# A tryptophan and its charged neighbours: redesigning an antibody Fv against an I36-family inhibitor

A tryptophan is the most distinctive feature of this binding site. Its broad aromatic side chain offers a large nonpolar surface, and charged residues lie nearby. A binder therefore has two jobs: to cover the greasy surface and to answer the charges.

The target is a peptidase inhibitor family I36 protein from *Streptomyces luteireticuli*. The binder is an antibody Fv, a VH and a VL domain. Every structure and every change in binding described here was computed by a model; none was measured in a laboratory.

Target sequence: MRVGFARLATCAGAVALLAGLSATSATATARVAPDSGDCRQGEFCLWDDADYQGRFGFFTSQVANLRQNGLNDNVSSVINKTDRSWCLYRDADFSGEYRVIRPGQWVPNLRNSTWGFNDMASSARPC

Starting design: VH: QVQLKQSDAELVKPGASVKISCKASGYALDDNPLHWVKQKPEQGLDWIGYINLRLGLLKYNEKFKDKVTLTADKSSSTASMHLNSLTSEDSAVYFCKREEGDIDYWGQGTTLTVSS VL: DILMTQSHKFMSTSVGDRVSITCKASQDIFHLLAWYQQKPGRSPKVLIYSASKRFTGVPDRFTGSGSGTDFTLTISNVQSEDLTDYFCQQYLLVQETFGVGTKLELK

A model of the two together, with the target as the first chain:
Amino acid sequence: MRVGFARLATCAGAVALLAGLSATSATATARVAPDSGDCRQGEFCLWDDADYQGRFGFFTSQVANLRQNGLNDNVSSVINKTDRSWCLYRDADFSGEYRVIRPGQWVPNLRNSTWGFNDMASSARPC
Amino acid sequence: QVQLKQSDAELVKPGASVKISCKASGYALDDNPLHWVKQKPEQGLDWIGYINLRLGLLKYNEKFKDKVTLTADKSSSTASMHLNSLTSEDSAVYFCKREEGDIDYWGQGTTLTVSS
Amino acid sequence: DILMTQSHKFMSTSVGDRVSITCKASQDIFHLLAWYQQKPGRSPKVLIYSASKRFTGVPDRFTGSGSGTDFTLTISNVQSEDLTDYFCQQYLLVQETFGVGTKLELK
Repeated sequence: MRVGFARLATCAGAVALLAGLSATSATATARVAPDSGDCRQGEFCLWDDADYQGRFGFFTSQVANLRQNGLNDNVSSVINKTDRSWCLYRDADFSGEYRVIRPGQWVPNLRNSTWGFNDMASSARPC
Repeated sequence: QVQLKQSDAELVKPGASVKISCKASGYALDDNPLHWVKQKPEQGLDWIGYINLRLGLLKYNEKFKDKVTLTADKSSSTASMHLNSLTSEDSAVYFCKREEGDIDYWGQGTTLTVSS
Repeated sequence: DILMTQSHKFMSTSVGDRVSITCKASQDIFHLLAWYQQKPGRSPKVLIYSASKRFTGVPDRFTGSGSGTDFTLTISNVQSEDLTDYFCQQYLLVQETFGVGTKLELK
């Protein structure tokens, strides 16, 4: 199950449409491209390990506290498949130091010198 | 060195279709997103759309969605823009550009002239 | 859509002068703004990215400043080759938008 399970209420149409085949869709997503495993078009996606590994969260709207998704202060890789920039904030409630992840950007490791933001994110929103 | 070489200028009649190509060298076509931009003489620039082969993304400016089709072929390192049902309003210089971080690298432009 | 406004379509200056070209965004675009120079018949050339960072090989007389909605390109000690078109671009959204440009011409 994708970490964005709390988002199923807003994506109920897609999940409900595939409800009878949800297990099949989950099985099919195992064959998705390695760099974007479960990240789908229109989603902002976070992982707690580098290279899109580990605990996964996906978002279509702001998240004021990544603790809800088990990702607080653990985010190491990011893919932005939305058409807007997203801001990753150090603190909850869109506070503190931040980094901008532009549309169509993939970040295999937030530790690298361009980002310097590994394991720091606590909230995120479209910016 | 990284280069984007666009196809030659085109002179076409109204109602026809045209394909403008953008050949990449010095990098793999899926290493960076590729955008297309329209510039009419002495006017501003309009973003047409982009292809992101790495992430499988394709997006059009709503203004162009019924006019333009964007494709890309990694094996030939060529991106293409197909424009249909041409009118004089389509006469412009068309650019492809490669997005690398905060920097864009532009092709040389392809002049399209639609004339009766 | 984010509207990028350059209030002056033309600006007159003299070689050796300091000139400032402005660009205003219709919403907060943070630092996600680039400045371009374009000579007739040529492709745009990036001068400034991230609002204030000079691209490699761009002379020090070009400086960018601002953030949020108000941005400025300043050219100190204007040279004759600088008498051409300049436009801004936001890249906060995947759908980029551009200022219509400011033509710098000889007084």

Antibody residues are numbered sequentially along each chain, not by an antibody scheme.

The tryptophan is target W106. In the starting model, VH P33 and R54 lay against it, and the side chain of VH N52 hydrogen-bonded to the backbone of target G104. VH L55 covered I79, K81, G104 and W106. Farther out, VH K59 paired with target D83, while VH E99 and D102 formed salt bridges with target R102. The VL chain contributed F30 in CDR-L1 and a run of CDR-L3 residues, Y91 to V94, along target residues 83 to 85, R102, P103 and C127.

Each mutant below is compared with the template, meaning the best design up to that point.

## 1. VH P33K/Y50H

This mutant changed P33 in CDR-H1 to lysine and Y50 in CDR-H2 to histidine. By the model, it was far less likely to bind, so the starting design remained the template. P33 had rested on target W106, while Y50 had only grazed P103 and G104. Neither replacement could be placed with confidence. A charged lysine is probably a poor substitute for a nonpolar residue beside tryptophan, but the two swaps were not separated.

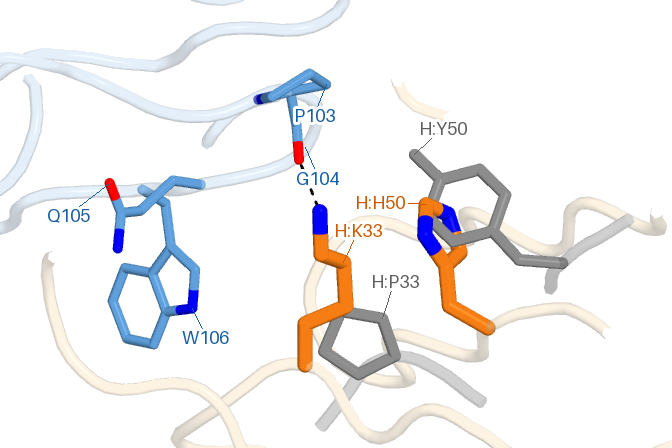
Close-up of VH P33K/Y50H near target P103, G104, Q105 and W106, with the old side chains in gray, the new ones in orange and the target residues in blue. Dashes in these pictures mark polar contacts in a single prediction; some don't hold up in repeat predictions, and the text doesn't count them.

## 2. VH Y50F

Here Y50 in CDR-H2 became phenylalanine, which removes only the hydroxyl group. Predicted affinity fell sharply, and the template was unchanged. F50 made the same slight contact with target P103 and G104 as Y50 had. Elsewhere, VL L32 gained contact with V100 and VL E96 gained a salt bridge with R102, while VH L57 lost its contact with Q41. The loss suggests that the hydroxyl matters, but the contacts do not show how.

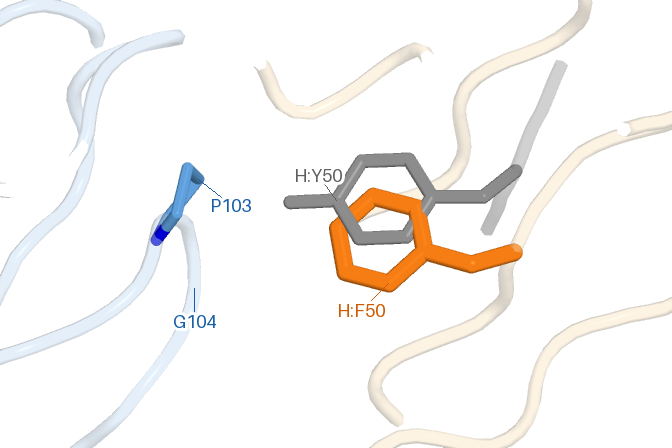
Close-up of VH Y50F beside target P103 and G104.

## 3. VH R54Y/VL V94L

This mutant paired a swap in CDR-H2, R54 to tyrosine, with one in CDR-L3, V94 to leucine. The modelled interface improved clearly, and both swaps were carried into the template. Y54 kept the place against target W106 that R54 had held. L94 kept the backbone-to-backbone hydrogen bond with D83 and the contacts with D83 and P103. VH K59 also came to rest on Q41. An aromatic ring is a natural partner for tryptophan, and leucine offers more nonpolar surface than valine; either swap, or both, could explain the gain.

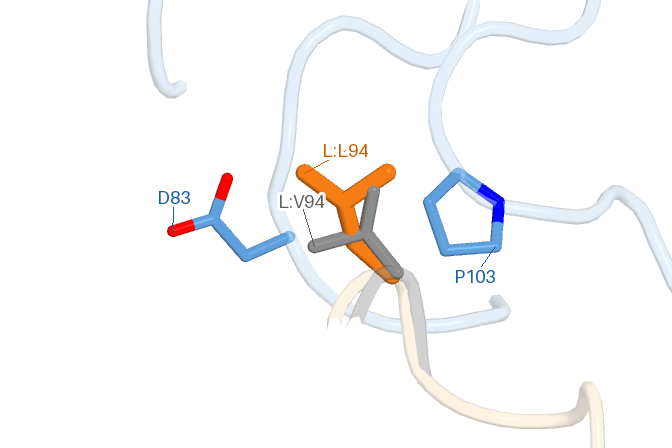
Close-up of VL V94L beside target D83 and P103.

## 4. VH L29I/VL L94V

L29 in CDR-H1 became isoleucine, and L94 in CDR-L3 went back to valine. The model made this mutant far less likely to bind, and the template stayed as it was. Position 29 had no steady target contact before or after, and V94 kept the hydrogen bond and packing of L94. The whole binder, however, shifted on the target. VH D102 lost its salt bridge with R102 while VH D104 gained one, and VH K97 moved close to R102, placing two positive charges together. VH L55 lost a backbone hydrogen bond to K81, K59 left Q41, and G101 gained a backbone hydrogen bond to Q105. That crowding of like charges may have contributed, but neither swap can be singled out.

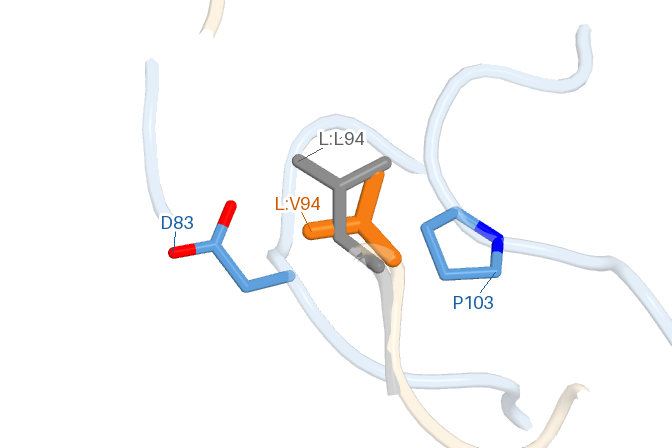
Close-up of VL L94V near target D83 and P103, with the old binder laid onto the new pose.

## 5. VH P33L/VL L93V

This time P33 in CDR-H1 became leucine and L93 in CDR-L3 became valine. Predicted affinity dropped a long way, leaving the template in place. L33 still lay against target W106, and V93 still touched R84. The binding pose shifted, though, and VH K59 lost its salt bridge with D83. Losing that pairing of opposite charges is a plausible part of the cost. Since leucine is nonpolar too, greasy character alone does not seem to be enough at position 33, although the paired swap leaves some doubt.

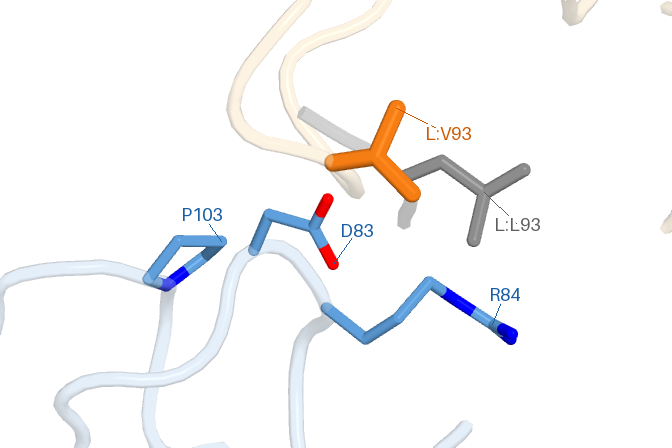
Close-up of VL L93V near target D83, R84 and P103.

## 6. VH Y54V/VL L94M

Y54 in CDR-H2 became valine, and L94 in CDR-L3 became methionine. The modelled interface deteriorated badly, so neither swap was kept. In the template, Y54 covered target W106, and L94 held D83 through its backbone while touching P103. Neither new residue settled into a confident position. Valine is smaller than tyrosine and has no aromatic ring, so it probably covers tryptophan less well, but the methionine may share the blame.

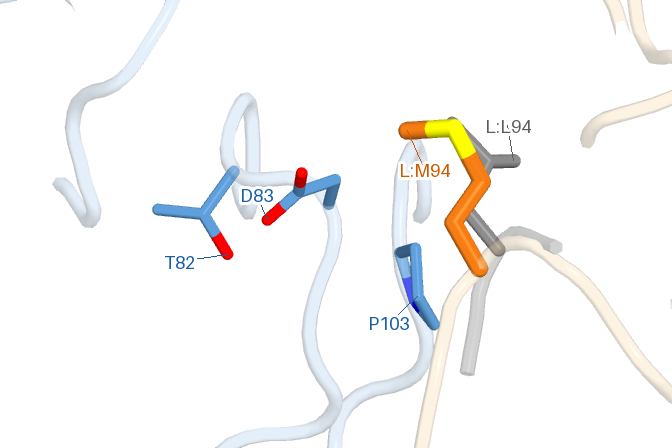
Close-up of VL L94M near target T82, D83 and P103.

## 7. VL L92I

A single swap in CDR-L3 turned L92 into isoleucine. By the model, this mutant was clearly more likely to bind, and I92 joined the template. Both residues formed a backbone-to-backbone hydrogen bond with target S85 and a further hydrogen bond from their own backbone to S85. Both also rested on C127, although the side-chain packing on S85 was no longer seen with isoleucine. The two side chains have the same atoms in a different arrangement, so the gain probably comes from shape rather than polarity.

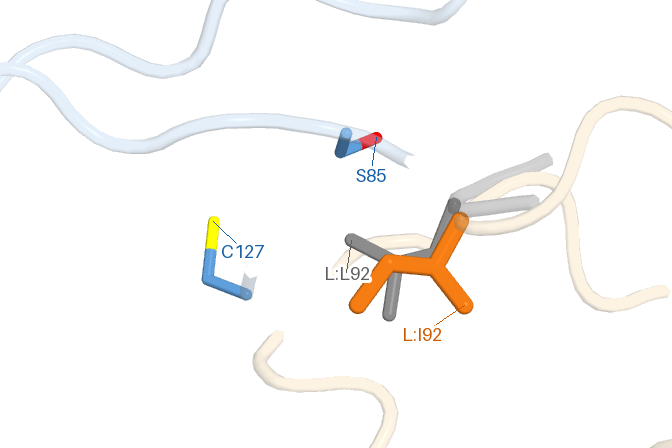
Close-up of VL L92I beside target S85 and C127.

## 8. VH Y54R/VL I92K

Y54 in CDR-H2 returned to arginine, and I92 in CDR-L3 became lysine. Predicted affinity fell heavily, and the template did not change. R54 still lay on target W106. K92 kept its backbone hydrogen bond to S85 and its contact with C127, and its side chain gained a hydrogen bond to the backbone of C127. It lost the backbone-to-backbone bond with S85, however, and VL L32 lost its contact with V100. Putting a charge where a nonpolar side chain had been is a likely cost, though the return to arginine could also have contributed.

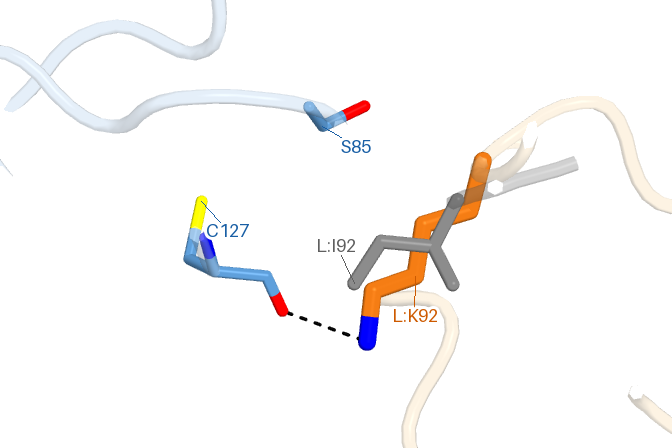
Close-up of VL I92K beside target S85 and C127.

## 9. VH L58I/VL F30L

L58 in CDR-H2 became isoleucine, and F30 in CDR-L1 became leucine. The modelled interface clearly improved, and the template took on both swaps. Position 58 had no steady contact with the target in either version. F30 had rested on target C127, and L30 did the same with a smaller side chain. Leucine may simply fit this spot better while staying nonpolar, but the contribution of L58I is unknown.

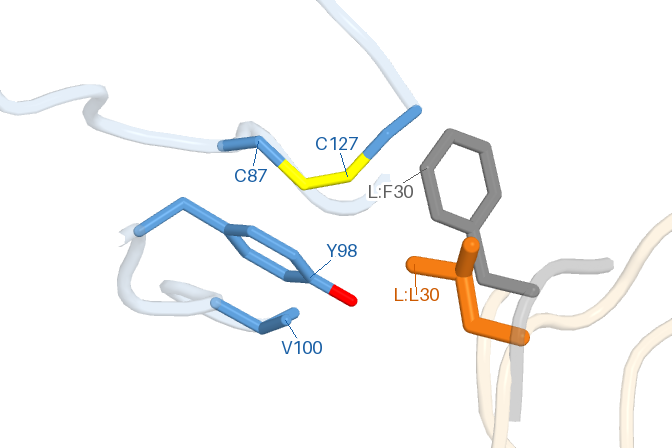
Close-up of VL F30L near target C87, Y98, V100 and C127.

## 10. VH D31T/VL L32F

D31 in CDR-H1 became threonine, and L32 in CDR-L1 became phenylalanine. The model rated this mutant less likely to bind, by a plain margin, and the template stood. T31 brushed target W106 just as D31 had, and F32 kept the contacts of L32 with V100 and R102. The pose nevertheless moved: VH D102 lost its salt bridge with R102, and VL L30 lost C127. The bulkier phenylalanine may have pushed the chains out of place, though D31T cannot be ruled out.

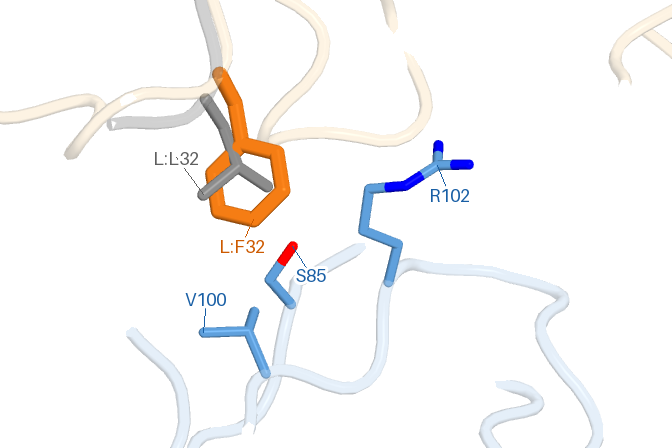
Close-up of VL L32F near target S85, V100 and R102.

## 11. VH N52I

N52 in CDR-H2 was swapped for isoleucine. Predicted affinity collapsed, and the template kept its asparagine. The N52 side chain had hydrogen-bonded to the backbone of target G104; I52 could not be placed confidently. Isoleucine's side chain cannot form a hydrogen bond, which is the simplest explanation.

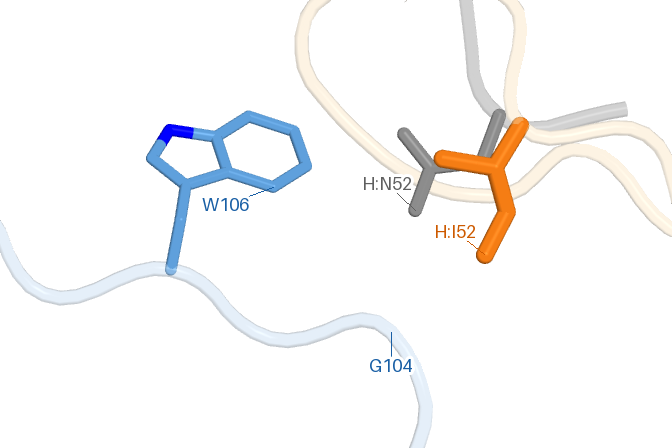
Close-up of VH N52I near target G104 and W106, with the mutant laid onto the earlier design's pose.

## 12. VL L30G

L30 in CDR-L1 became glycine, which removes the side chain. This made binding far less likely, by the model, and L30 stayed in the template. Its packing on target C127 dwindled to a faint touch. VH Y54 gained a hydrogen bond to target Y52, but that did not rescue the prediction. The lost nonpolar contact is the likely reason.

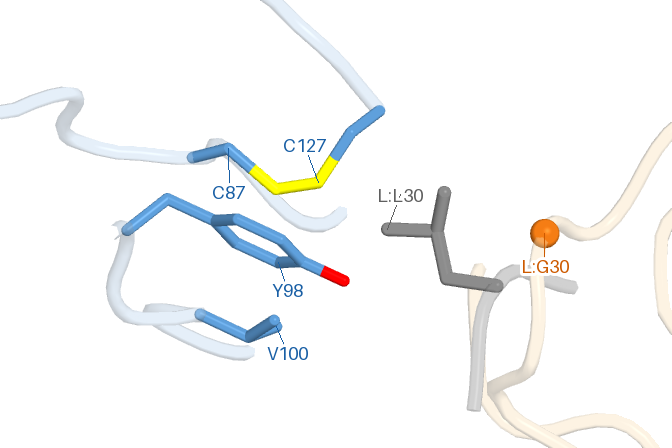
Close-up of VL L30G near target C87, Y98, V100 and C127.

## 13. VH N52A

N52 was swapped again, now for the much smaller alanine. The modelled interface again deteriorated greatly, and the template was left alone. A52 only skimmed target G104 and W106, without the side-chain hydrogen bond. VH Y50 now packed on G104, Y54 on Y52 and E99 on R102. Against that, VH D102 lost its salt bridge with R102, VL L32 lost its contact with R102, and VL L93 left R84. Like isoleucine, alanine cannot replace the side-chain hydrogen bond of asparagine, which fits both results.

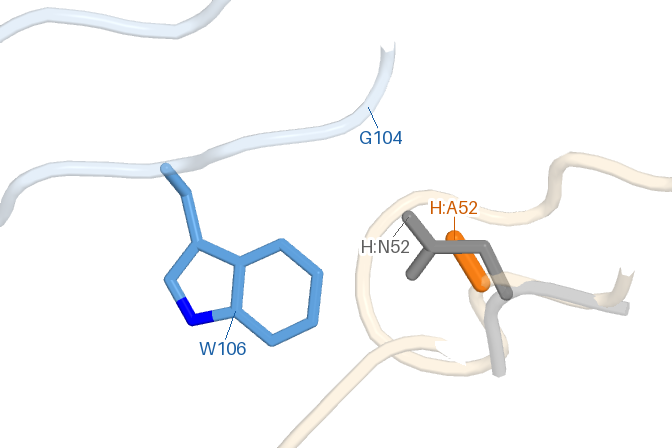
Close-up of VH N52A near target G104 and W106.

## 14. VH G56F/VL L94E

G56 in CDR-H2 became phenylalanine, and L94 in CDR-L3 became glutamate. Predicted affinity fell far below that of the template, which was retained. F56 gained contact with target R31, where G56 had touched nothing steadily. E94 preserved the backbone bond with D83 and the contacts with D83 and P103. VH E99 also packed on R102, but VH K59 lost its salt bridge with D83. Glutamate beside D83 brings two negative charges together, a probable penalty, although G56F may have added to it.

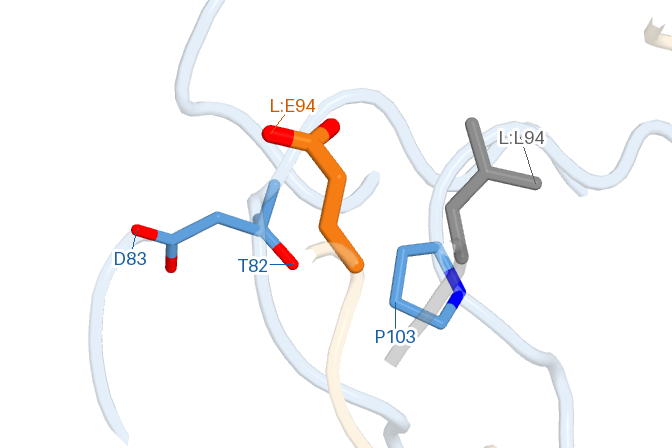
Close-up of VL L94E near target T82, D83 and P103.

## 15. VH G101E

G101 in CDR-H3 became glutamate. The model saw essentially no change in binding, and the template kept glycine. The residue's backbone hydrogen bond to target R102 was present in both versions. Because the backbone makes that contact, it is reasonable that the side chain mattered little.

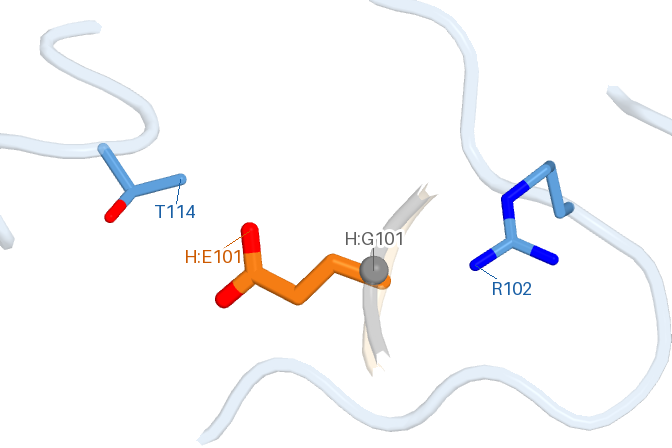
Close-up of VH G101E near target R102 and T114.

## 16. VH D30E

D30 in CDR-H1 became glutamate, a longer side chain with the same charge. Predicted affinity was level with the template, and the swap was not adopted. Both residues made only marginal contact with target W106. Keeping the charge at the edge of the interface probably explains why so little changed.

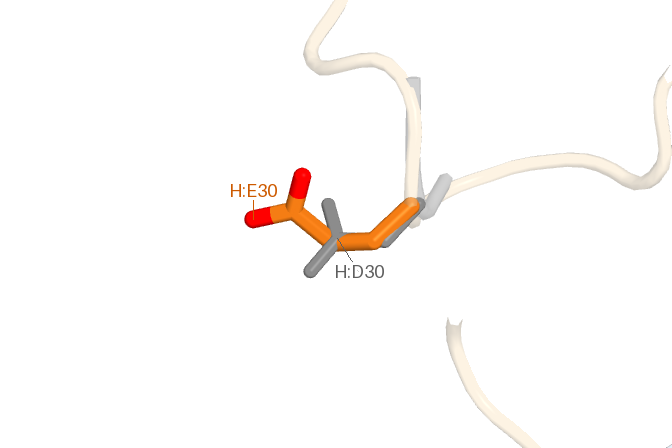
Close-up of VH D30E, where no target residue is close enough to be drawn.

## The final design

The best design was the template set by VH L58I/VL F30L. It differs from the start by R54Y and L58I in VH, and by F30L, L92I and V94L in VL. By the model, it is far more likely to bind than the starting design.

Final design: VH: QVQLKQSDAELVKPGASVKISCKASGYALDDNPLHWVKQKPEQGLDWIGYINLYLGLIKYNEKFKDKVTLTADKSSSTASMHLNSLTSEDSAVYFCKREEGDIDYWGQGTTLTVSS VL: DILMTQSHKFMSTSVGDRVSITCKASQDILHLLAWYQQKPGRSPKVLIYSASKRFTGVPDRFTGSGSGTDFTLTISNVQSEDLTDYFCQQYILLQETFGVGTKLELK

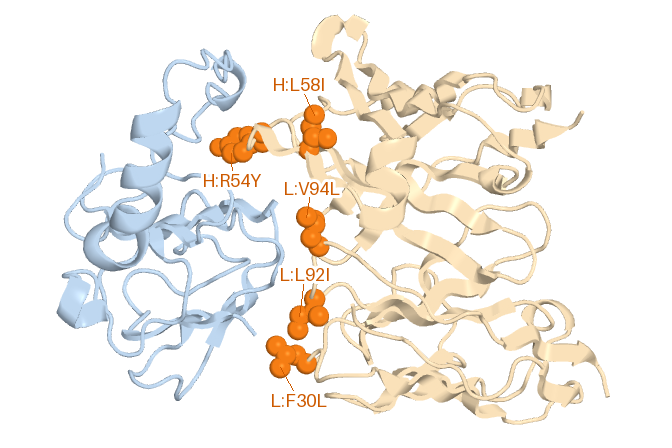
The whole final complex, with the target in pale blue, the binder in pale orange and the side chains that differ from the start shown as orange spheres.

## What this target wants from a binder

Around W106, the predictions favor VH P33 and an aromatic Y54. Lysine and leucine at 33, and valine and arginine at 54, all appeared in mutants that fared far worse, though always beside a second swap. The evidence for N52 is cleaner: both single swaps that removed its side-chain hydrogen bond to G104 were very costly. Y50 should also stay, since losing its hydroxyl alone was costly for reasons the contacts leave open.

On the VL side, the predictions favor modest nonpolar side chains. Position 30 needs one to cover C127: glycine failed on its own, and leucine appeared in an improved pair. At 92, isoleucine was better than leucine in a direct comparison, while lysine came with a large loss. Leucine looks best at 94, where valine, methionine and glutamate all accompanied large losses, but every test there was paired. Leucine also seems the safer choice at 32 and 93, with the same caution.

The charges need opposite partners: a positive K59 for D83, and negative E99 and D102 for R102. These three were never swapped directly, but several of the weaker mutants lost the K59 or D102 salt bridge. A new acid beside D83, or a positive charge close to R102, is best avoided. VH 101 and 30 look more forgiving, as glutamate at either made no real difference to predicted binding.